User: The target is a type II haloacid dehalogenase from Bacillaceae; the sequence may be one domain of it.
Target sequence: MKYRAYVFDVYGTLFDVYSISEKCTYYFGDKGISISQSWRQKQLEYCFLRQIIGTYIPFHEITKNALQYVCTVEQVYITEEIITDLLQAYHYLSLFTEVKQALEMLQSETLVVFSNGSVDMLLPLLNNSGLTSYFHYIVSVDEIKQYKPSPLAYQHVCNRLNMQPKEILFLSSNTWDIVGASQFGFQTAWINREKATMDLLDVTPNYMVNNLQELIVQQK
Starting minibinder, 89 residues: MKKEDEKLVLVFLLDERGKILGQLYLLVPADTSEEEVEEEAEEVAKEFEGVEEVEFAVVDADFFPSKKDVKIKEKKLGGFTFYVIEYED
The structures and outcomes discussed here are all computed predictions of binding; none comes from an assay.
The first mutant combines R17K, E55K and A57S. In the starting design, the binder's Arg17, in a loop, hydrogen-bonds through its side chain to the backbone of target Asn159 and through its own backbone to Arg160, and lies against Asn162. On strand 3, Glu55 rests on Val119 but sits near the like-charged Glu143, while Ala57 touches Val119 and Leu123. Which is predicted to bind more tightly, this mutant or the current lead?

Model: The current lead, by a wide predicted margin. The mutant is no longer placed confidently on the target, so its new contacts can't be read. One possible factor is that Ser57 puts a polar group against nonpolar Val119 and Leu123, but the three substitutions aren't separated. The starting design stays in the lead.

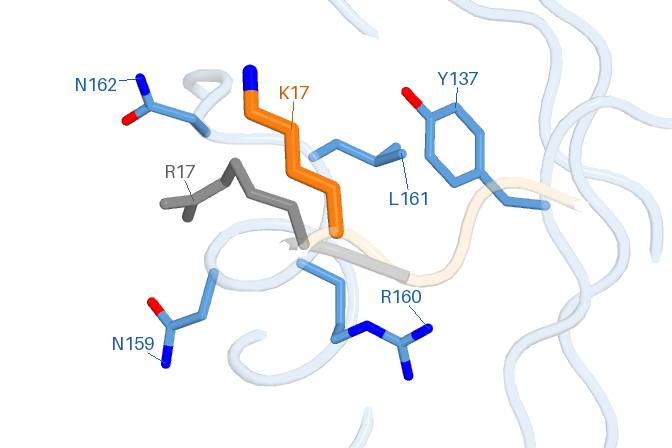
Close-up of R17K, with the old side chain gray, the new one orange and the target's Tyr137, Asn159, Arg160 and Asn162 blue. Each close-up shows one of several predicted models, with close polar atoms joined by dashes; the description keeps to bonds found in a majority of the models.

User: Next, L10F, Q23N and F63N together. Leu10 on strand 1 packs against target Leu123, Gln23 on strand 2 hydrogen-bonds to Thr132, and Phe63 in a loop covers Tyr92 and Asn128. Would the binder be expected to hold on more firmly with these?

Model: No, far less firmly, according to the prediction. The docked arrangement is lost, leaving no reliable new contacts. Asn63 is smaller than Phe and has no ring to set against Tyr92, which may contribute, though the blame can't be assigned within the trio. The lead is unchanged.

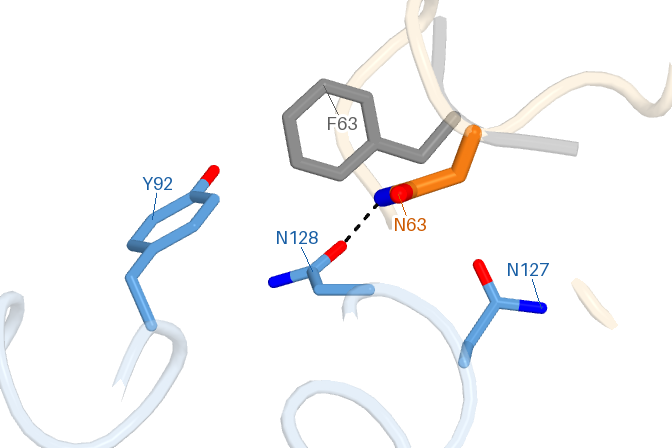
Close-up of F63N beside the target's Tyr92, Asn127 and Asn128.

User: Now a single substitution, R17E, at the loop residue that meets Asn159, Arg160 and Asn162 of the target. Could it weaken the predicted interaction?

Model: Yes, severely. This one change is enough for the model to lose its confident placement of the binder. Glu is shorter than Arg and reverses its charge, so it probably can't replace Arg17's side-chain hydrogen bond to the backbone of Asn159. Arg17 stays.

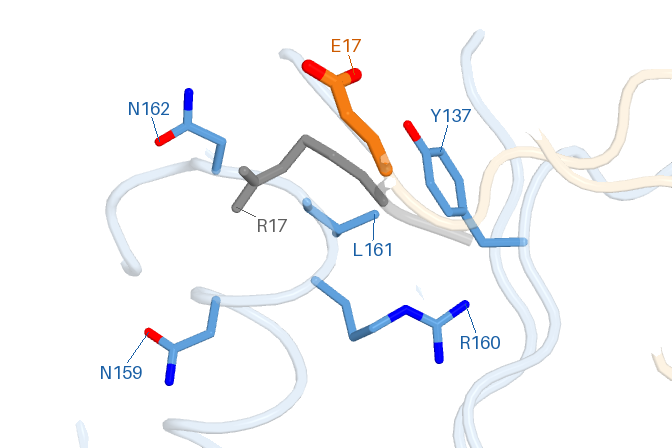
Close-up of R17E near the target's Tyr137, Asn159, Arg160 and Asn162.

User: Compare the current lead with a mutant carrying K19P, I20G and F63N. Lys19 lies along target His136 and Tyr137. Its loop neighbour Ile20 pairs backbone to backbone with His136 and packs on His136, Tyr137 and Ile138. Phe63 covers Tyr92 and Asn128. Which is predicted to bind better?

Model: The current lead, by a large margin. The mutant has no dependable placement. Gly20 has no side chain to fill the space Ile20 occupies against the target, a plausible part of the loss, but Pro19 and Asn63 came along with it. Nothing is carried forward.

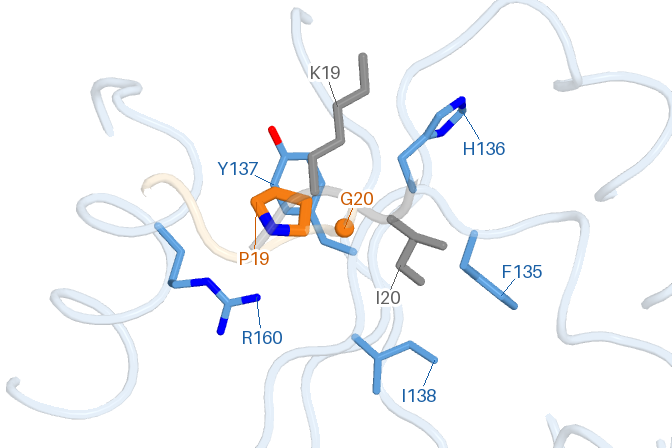
I20G and K19P laid onto the earlier design's pose, near the target's Phe135, His136, Tyr137 and Ile138.

User: Suppose the binder took I20F, F63I and S66E instead. Ile20 and Phe63 have the contacts just described, and loop residue Ser66 has no steady contact with the target. Would it be predicted to grip more firmly?

Model: No, much less firmly. Again the model can't settle on a bound arrangement. Phe20 is bulkier than Ile and may not fit the same space, while Ile63 stays greasy but gives up the aromatic ring. The trial doesn't say which change matters most, and the lead stands.

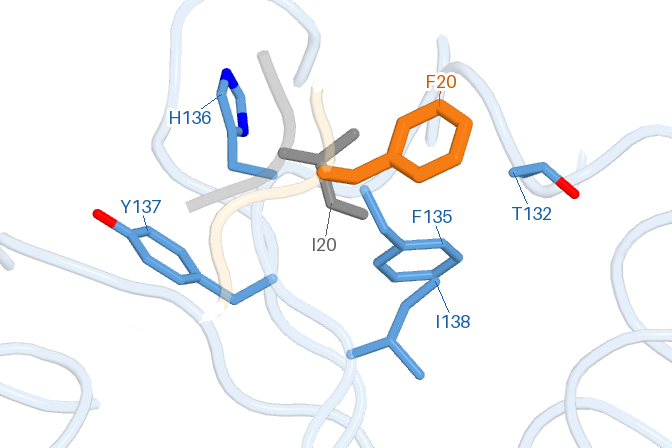
Close-up of I20F near the target's Thr132, His136, Tyr137 and Ile138.

User: E55Q alone, then. Glu55 rests on target Val119 with the negative charge of Glu143 nearby. Could this weaken the predicted binding?

Model: Unlikely; the mutant is predicted to bind better, and it becomes the current lead. Gln55 still packs on Val119, and its side chain now hydrogen-bonds to the backbone of target Ile138. Gln is nearly the same size as Glu but uncharged, so relief from Glu143's like charge is a likely reason. The gain comes even though the binder's Gly18 loses its backbone hydrogen bond to Arg160.

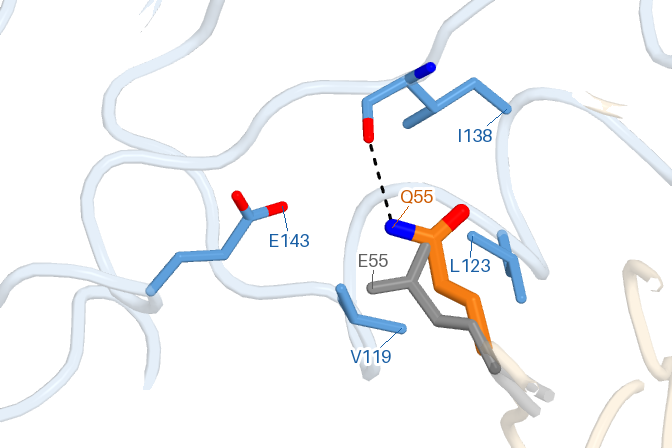
Close-up of E55Q with the target's Val119, Leu123, Ile138 and Glu143.

User: On that new lead, consider K19Q, A57L and V59A. Lys19 now touches only target Tyr137, Ala57 sits on Val119 and Leu123, and loop residue Val59 packs on Pro124 and Asn127. Which is predicted to bind more tightly?

Model: The current lead, and by far. The mutant's position on the target is too uncertain to interpret. Leu57 may be too large for the place that Ala57 fills, and Ala59 offers less nonpolar surface than Val. These remain possibilities, since the substitutions were made together. The lead keeps all three original residues.

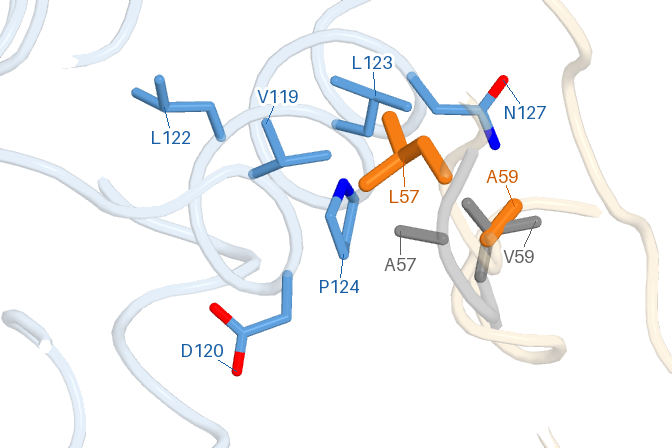
A57L and V59A laid onto the earlier design's pose, near the target's Val119, Leu123, Pro124 and Asn127.

User: What about R17K with Y25R and E53S? Arg17 keeps its contacts with Asn159, Arg160 and Asn162. Tyr25 on strand 2 packs on and hydrogen-bonds to target Asn127, and Glu53 on strand 3 has no steady contact. Is a firmer hold predicted?

Model: No, a far weaker one, with no trustworthy placement. Lys17 keeps the positive charge, so if it contributes to the loss, charge alone isn't what Arg17 provides. Arg25 also lacks Tyr's ring. The group can't be untangled, and the lead remains.

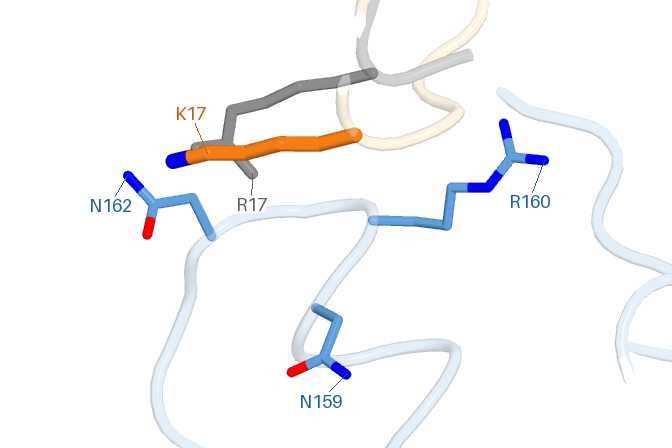
R17K laid onto the earlier design's pose, near the target's Asn159, Arg160 and Asn162.

User: Could R17M, F56I and V58A together weaken the predicted interaction? Arg17 is as before. On strand 3, Phe56 only grazes target Val119 and Leu123, and Val58 only grazes Pro124.

Model: Yes, very strongly. The confident bound arrangement disappears. Met17 has neither Arg's charge nor its hydrogen-bonding groups, which makes it a likely contributor, though not a proven one beside two other substitutions. The lead is kept.

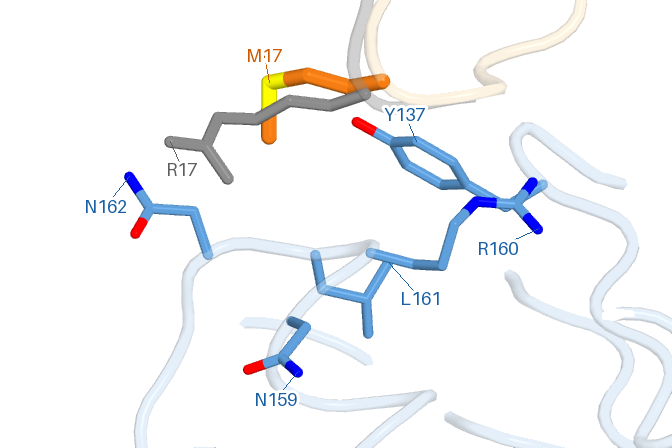
Close-up of R17M near the target's Tyr137, Asn159, Arg160 and Asn162.

User: Compare the lead with F56M, S66D and K67M. Phe56 grazes Val119 and Leu123, Ser66 has no steady contact, and loop residue Lys67 makes slight contact with target Ser133.

Model: Neither is predicted to be clearly better. Met56 keeps the same light touch on Val119 and Leu123, Asp66 still has no steady contact, and Met67 loses the slight one to Ser133. Met is also nonpolar, which may be why position 56 tolerates it. The lead doesn't change.

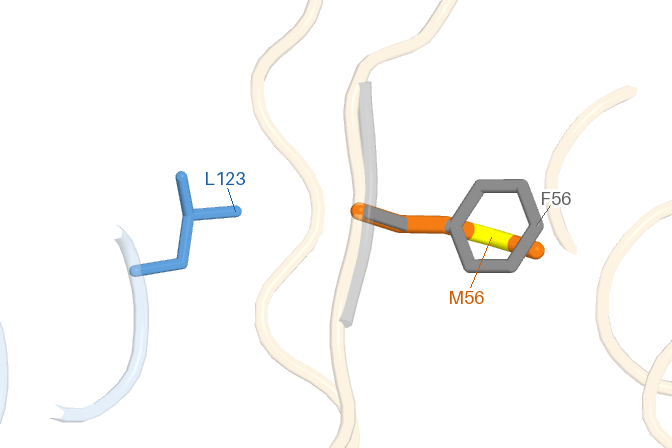
Close-up of F56M beside the target's Leu123.

User: With F12L, V58P and F80I, would the binder be expected to hold on more firmly? Phe12 on strand 1 packs on target Leu123, Thr132 and Ile138. Val58 grazes Pro124, and Phe80 on strand 5 has no steady contact.

Model: Yes, it is predicted to bind better, and all three substitutions enter the current lead. Leu12 still packs on Leu123 and Thr132 but not Ile138, Pro58 still grazes Pro124, and Ile80 touches nothing steadily. Hydrogen bonds from Arg17's backbone to Arg160 and from Gln23 to Thr132 also disappear. The contacts therefore don't explain the gain, and no single substitution can be credited.

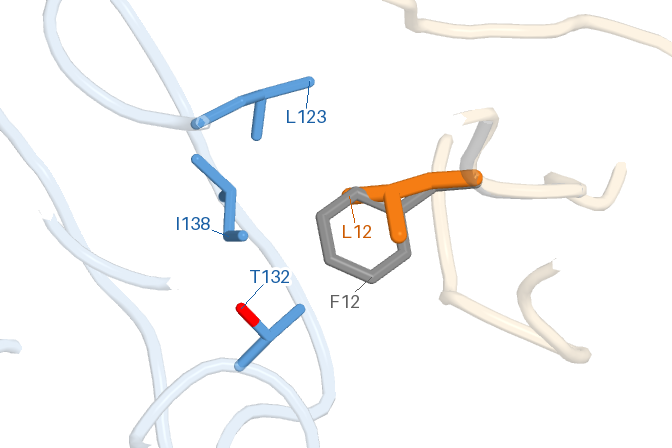
Close-up of F12L with the target's Leu123, Thr132 and Ile138.

User: Next, D60E, K73T and Y87K. In this lead, loop residue Asp60 hydrogen-bonds to target Tyr92. Lys73 on strand 4 has no steady contact, and Tyr87 on strand 5 grazes Ser133. Could the trio weaken the predicted binding?

Model: Unlikely; it is predicted to improve it, and the trio becomes the current lead. Glu60 hydrogen-bonds to Gln88, His91 and Asn128 and packs on His91 and Tyr92. It keeps Asp's negative charge on a longer side chain, which may help it reach them. The binder's Asp62 gains a hydrogen bond to Tyr92, and Arg17's backbone regains its bond to Arg160. Thr73 and Lys87 have no steady contacts, but their share in the gain remains untested.

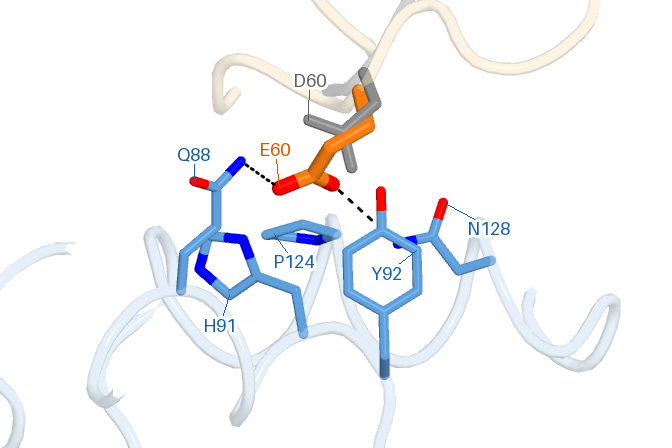
Close-up of D60E with the target's Gln88, His91, Tyr92 and Asn128.

User: Compare that lead with D5N, E38K and D89N. Asp5 and Asp89 are in loops and Glu38 is in helix 1, none with a steady target contact. Which is predicted to bind more tightly?

Model: Neither; they look equivalent. The new residues touch nothing steadily either, which fits the small effect. Arg17's backbone bond to Arg160 drops out again, without a clear predicted cost. The lead stays as it is.

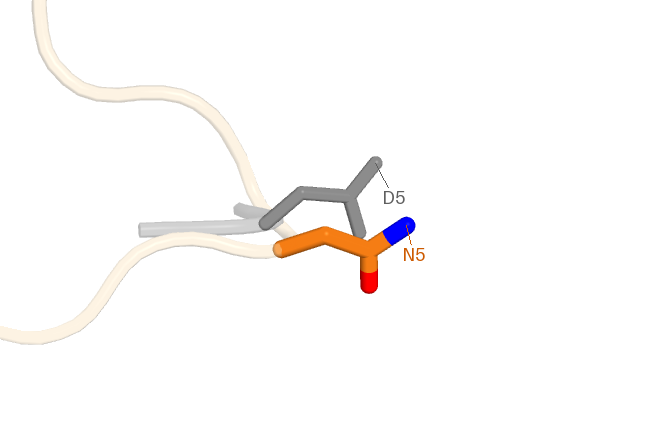
Close-up of D5N, with no target residue close enough to be drawn.

User: What if the binder carried R17H, I20V and V59E? Arg17 meets Asn159, Arg160 and Asn162; Ile20 meets His136, Tyr137 and Ile138; Val59 packs on Pro124 and Asn127. Would a firmer grip be predicted?

Model: No, a far looser one, with no confident placement left. Glu59 would bring a charge to a spot where Val packs on Pro124, a plausible problem. Val20 is a milder change, but the trial can't clear it or convict it. The lead holds.

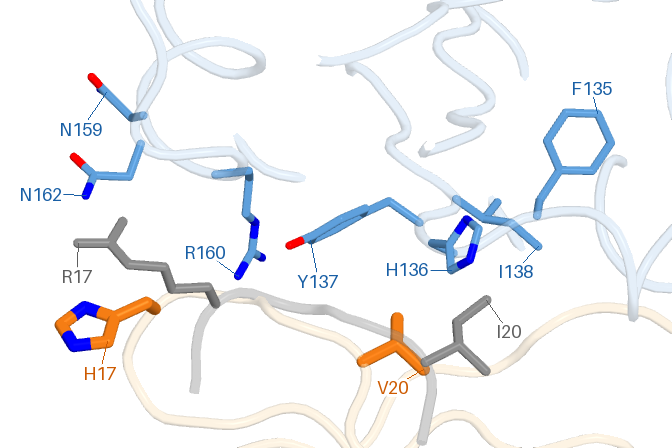
I20V and R17H laid onto the earlier design's pose, near the target's His136, Tyr137, Asn159 and Arg160.

User: Could F56Q, on its own, weaken the predicted interaction? Phe56 still only grazes Val119 and Leu123.

Model: Yes, it is predicted to bind less well, though without the collapse seen in other mutants. Gln56 grazes the same two residues, so the contacts themselves don't show the loss. Gln's polar side chain may simply suit this nonpolar neighbourhood less than Phe. Phe56 remains.

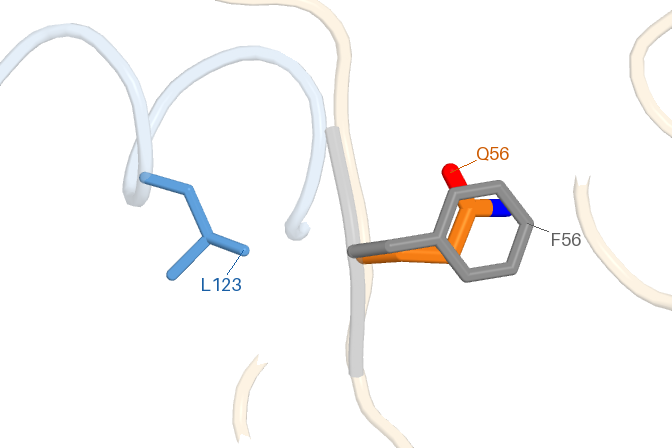
Close-up of F56Q beside the target's Leu123.

User: And K67E alone? In the current lead, Lys67 has no steady target contact. Which is predicted to bind better?

Model: Neither; they come out about equal. Glu67 has no steady contact either, so even a reversed charge seems to matter little here. Arg17's backbone bond to Arg160 is lost once more. The lead is unchanged.

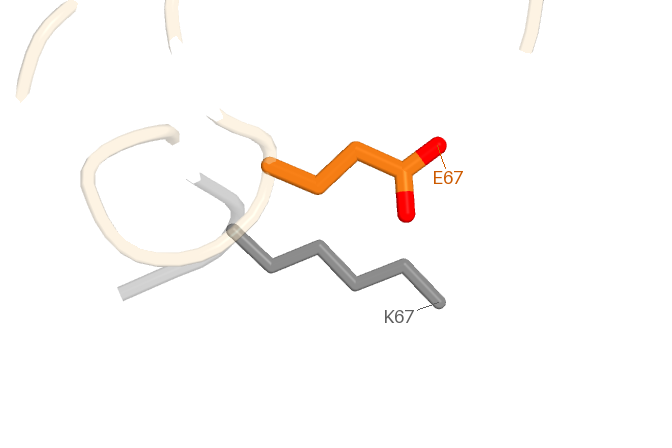
Close-up of K67E, with no target residue close enough to be drawn.

User: So which design finishes best, and what does this target want from a binder?

Model: The best is the lead formed by E55Q, then F12L, V58P and F80I, then D60E, K73T and Y87K. It is predicted to bind far better than the starting design.
Final design: MKKEDEKLVLVLLLDERGKILGQLYLLVPADTSEEEVEEEAEEVAKEFEGVEEVQFAPVEADFFPSKKDVKITEKKLGGITFYVIEKED

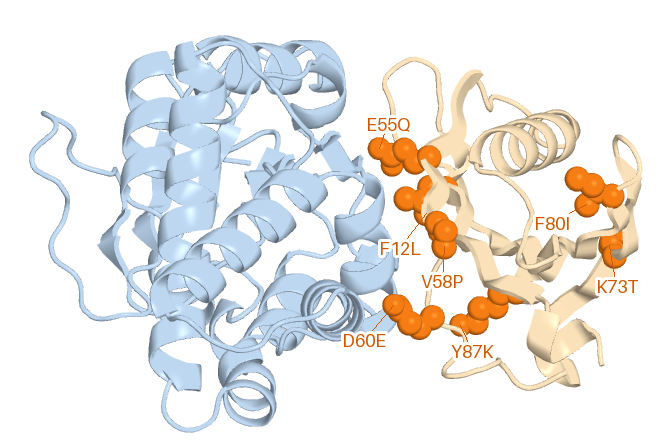
The whole final complex, target pale blue and binder pale orange, with the side chains that differ from the start shown as orange spheres.

The predictions favor Arg at 17, where its side chain hydrogen-bonds to the backbone of target Asn159. Glu fails there alone, and Lys, Met and His fail in combinations. Its backbone bond to Arg160 seems less critical, since it comes and goes without a clear penalty.

They also favor keeping Ile20 against His136, Tyr137 and Ile138, and small Ala57 and nonpolar Val59 against the stretch from Val119 to Asn127. Every mutant that changed these fared far worse, but always with other substitutions, so the evidence is suggestive. The same caution applies to Tyr25 beside Asn127, and to Phe63, which has no listed contact in the final interface.

At 55, near Glu143, a neutral side chain that can hydrogen-bond is the clearest gain: Gln beats Glu on its own. At 60, a longer acidic side chain appears to suit Gln88, His91 and Asn128, and at 12 Leu is compatible with Leu123 and Thr132, though both arrived in groups. Position 56 is better nonpolar than as Gln. Position 67 looks permissive.

What the predictions advise against is replacing Arg17, adding negative charge near Glu143, or putting polar groups where the binder meets Val119, Leu123 and Pro124.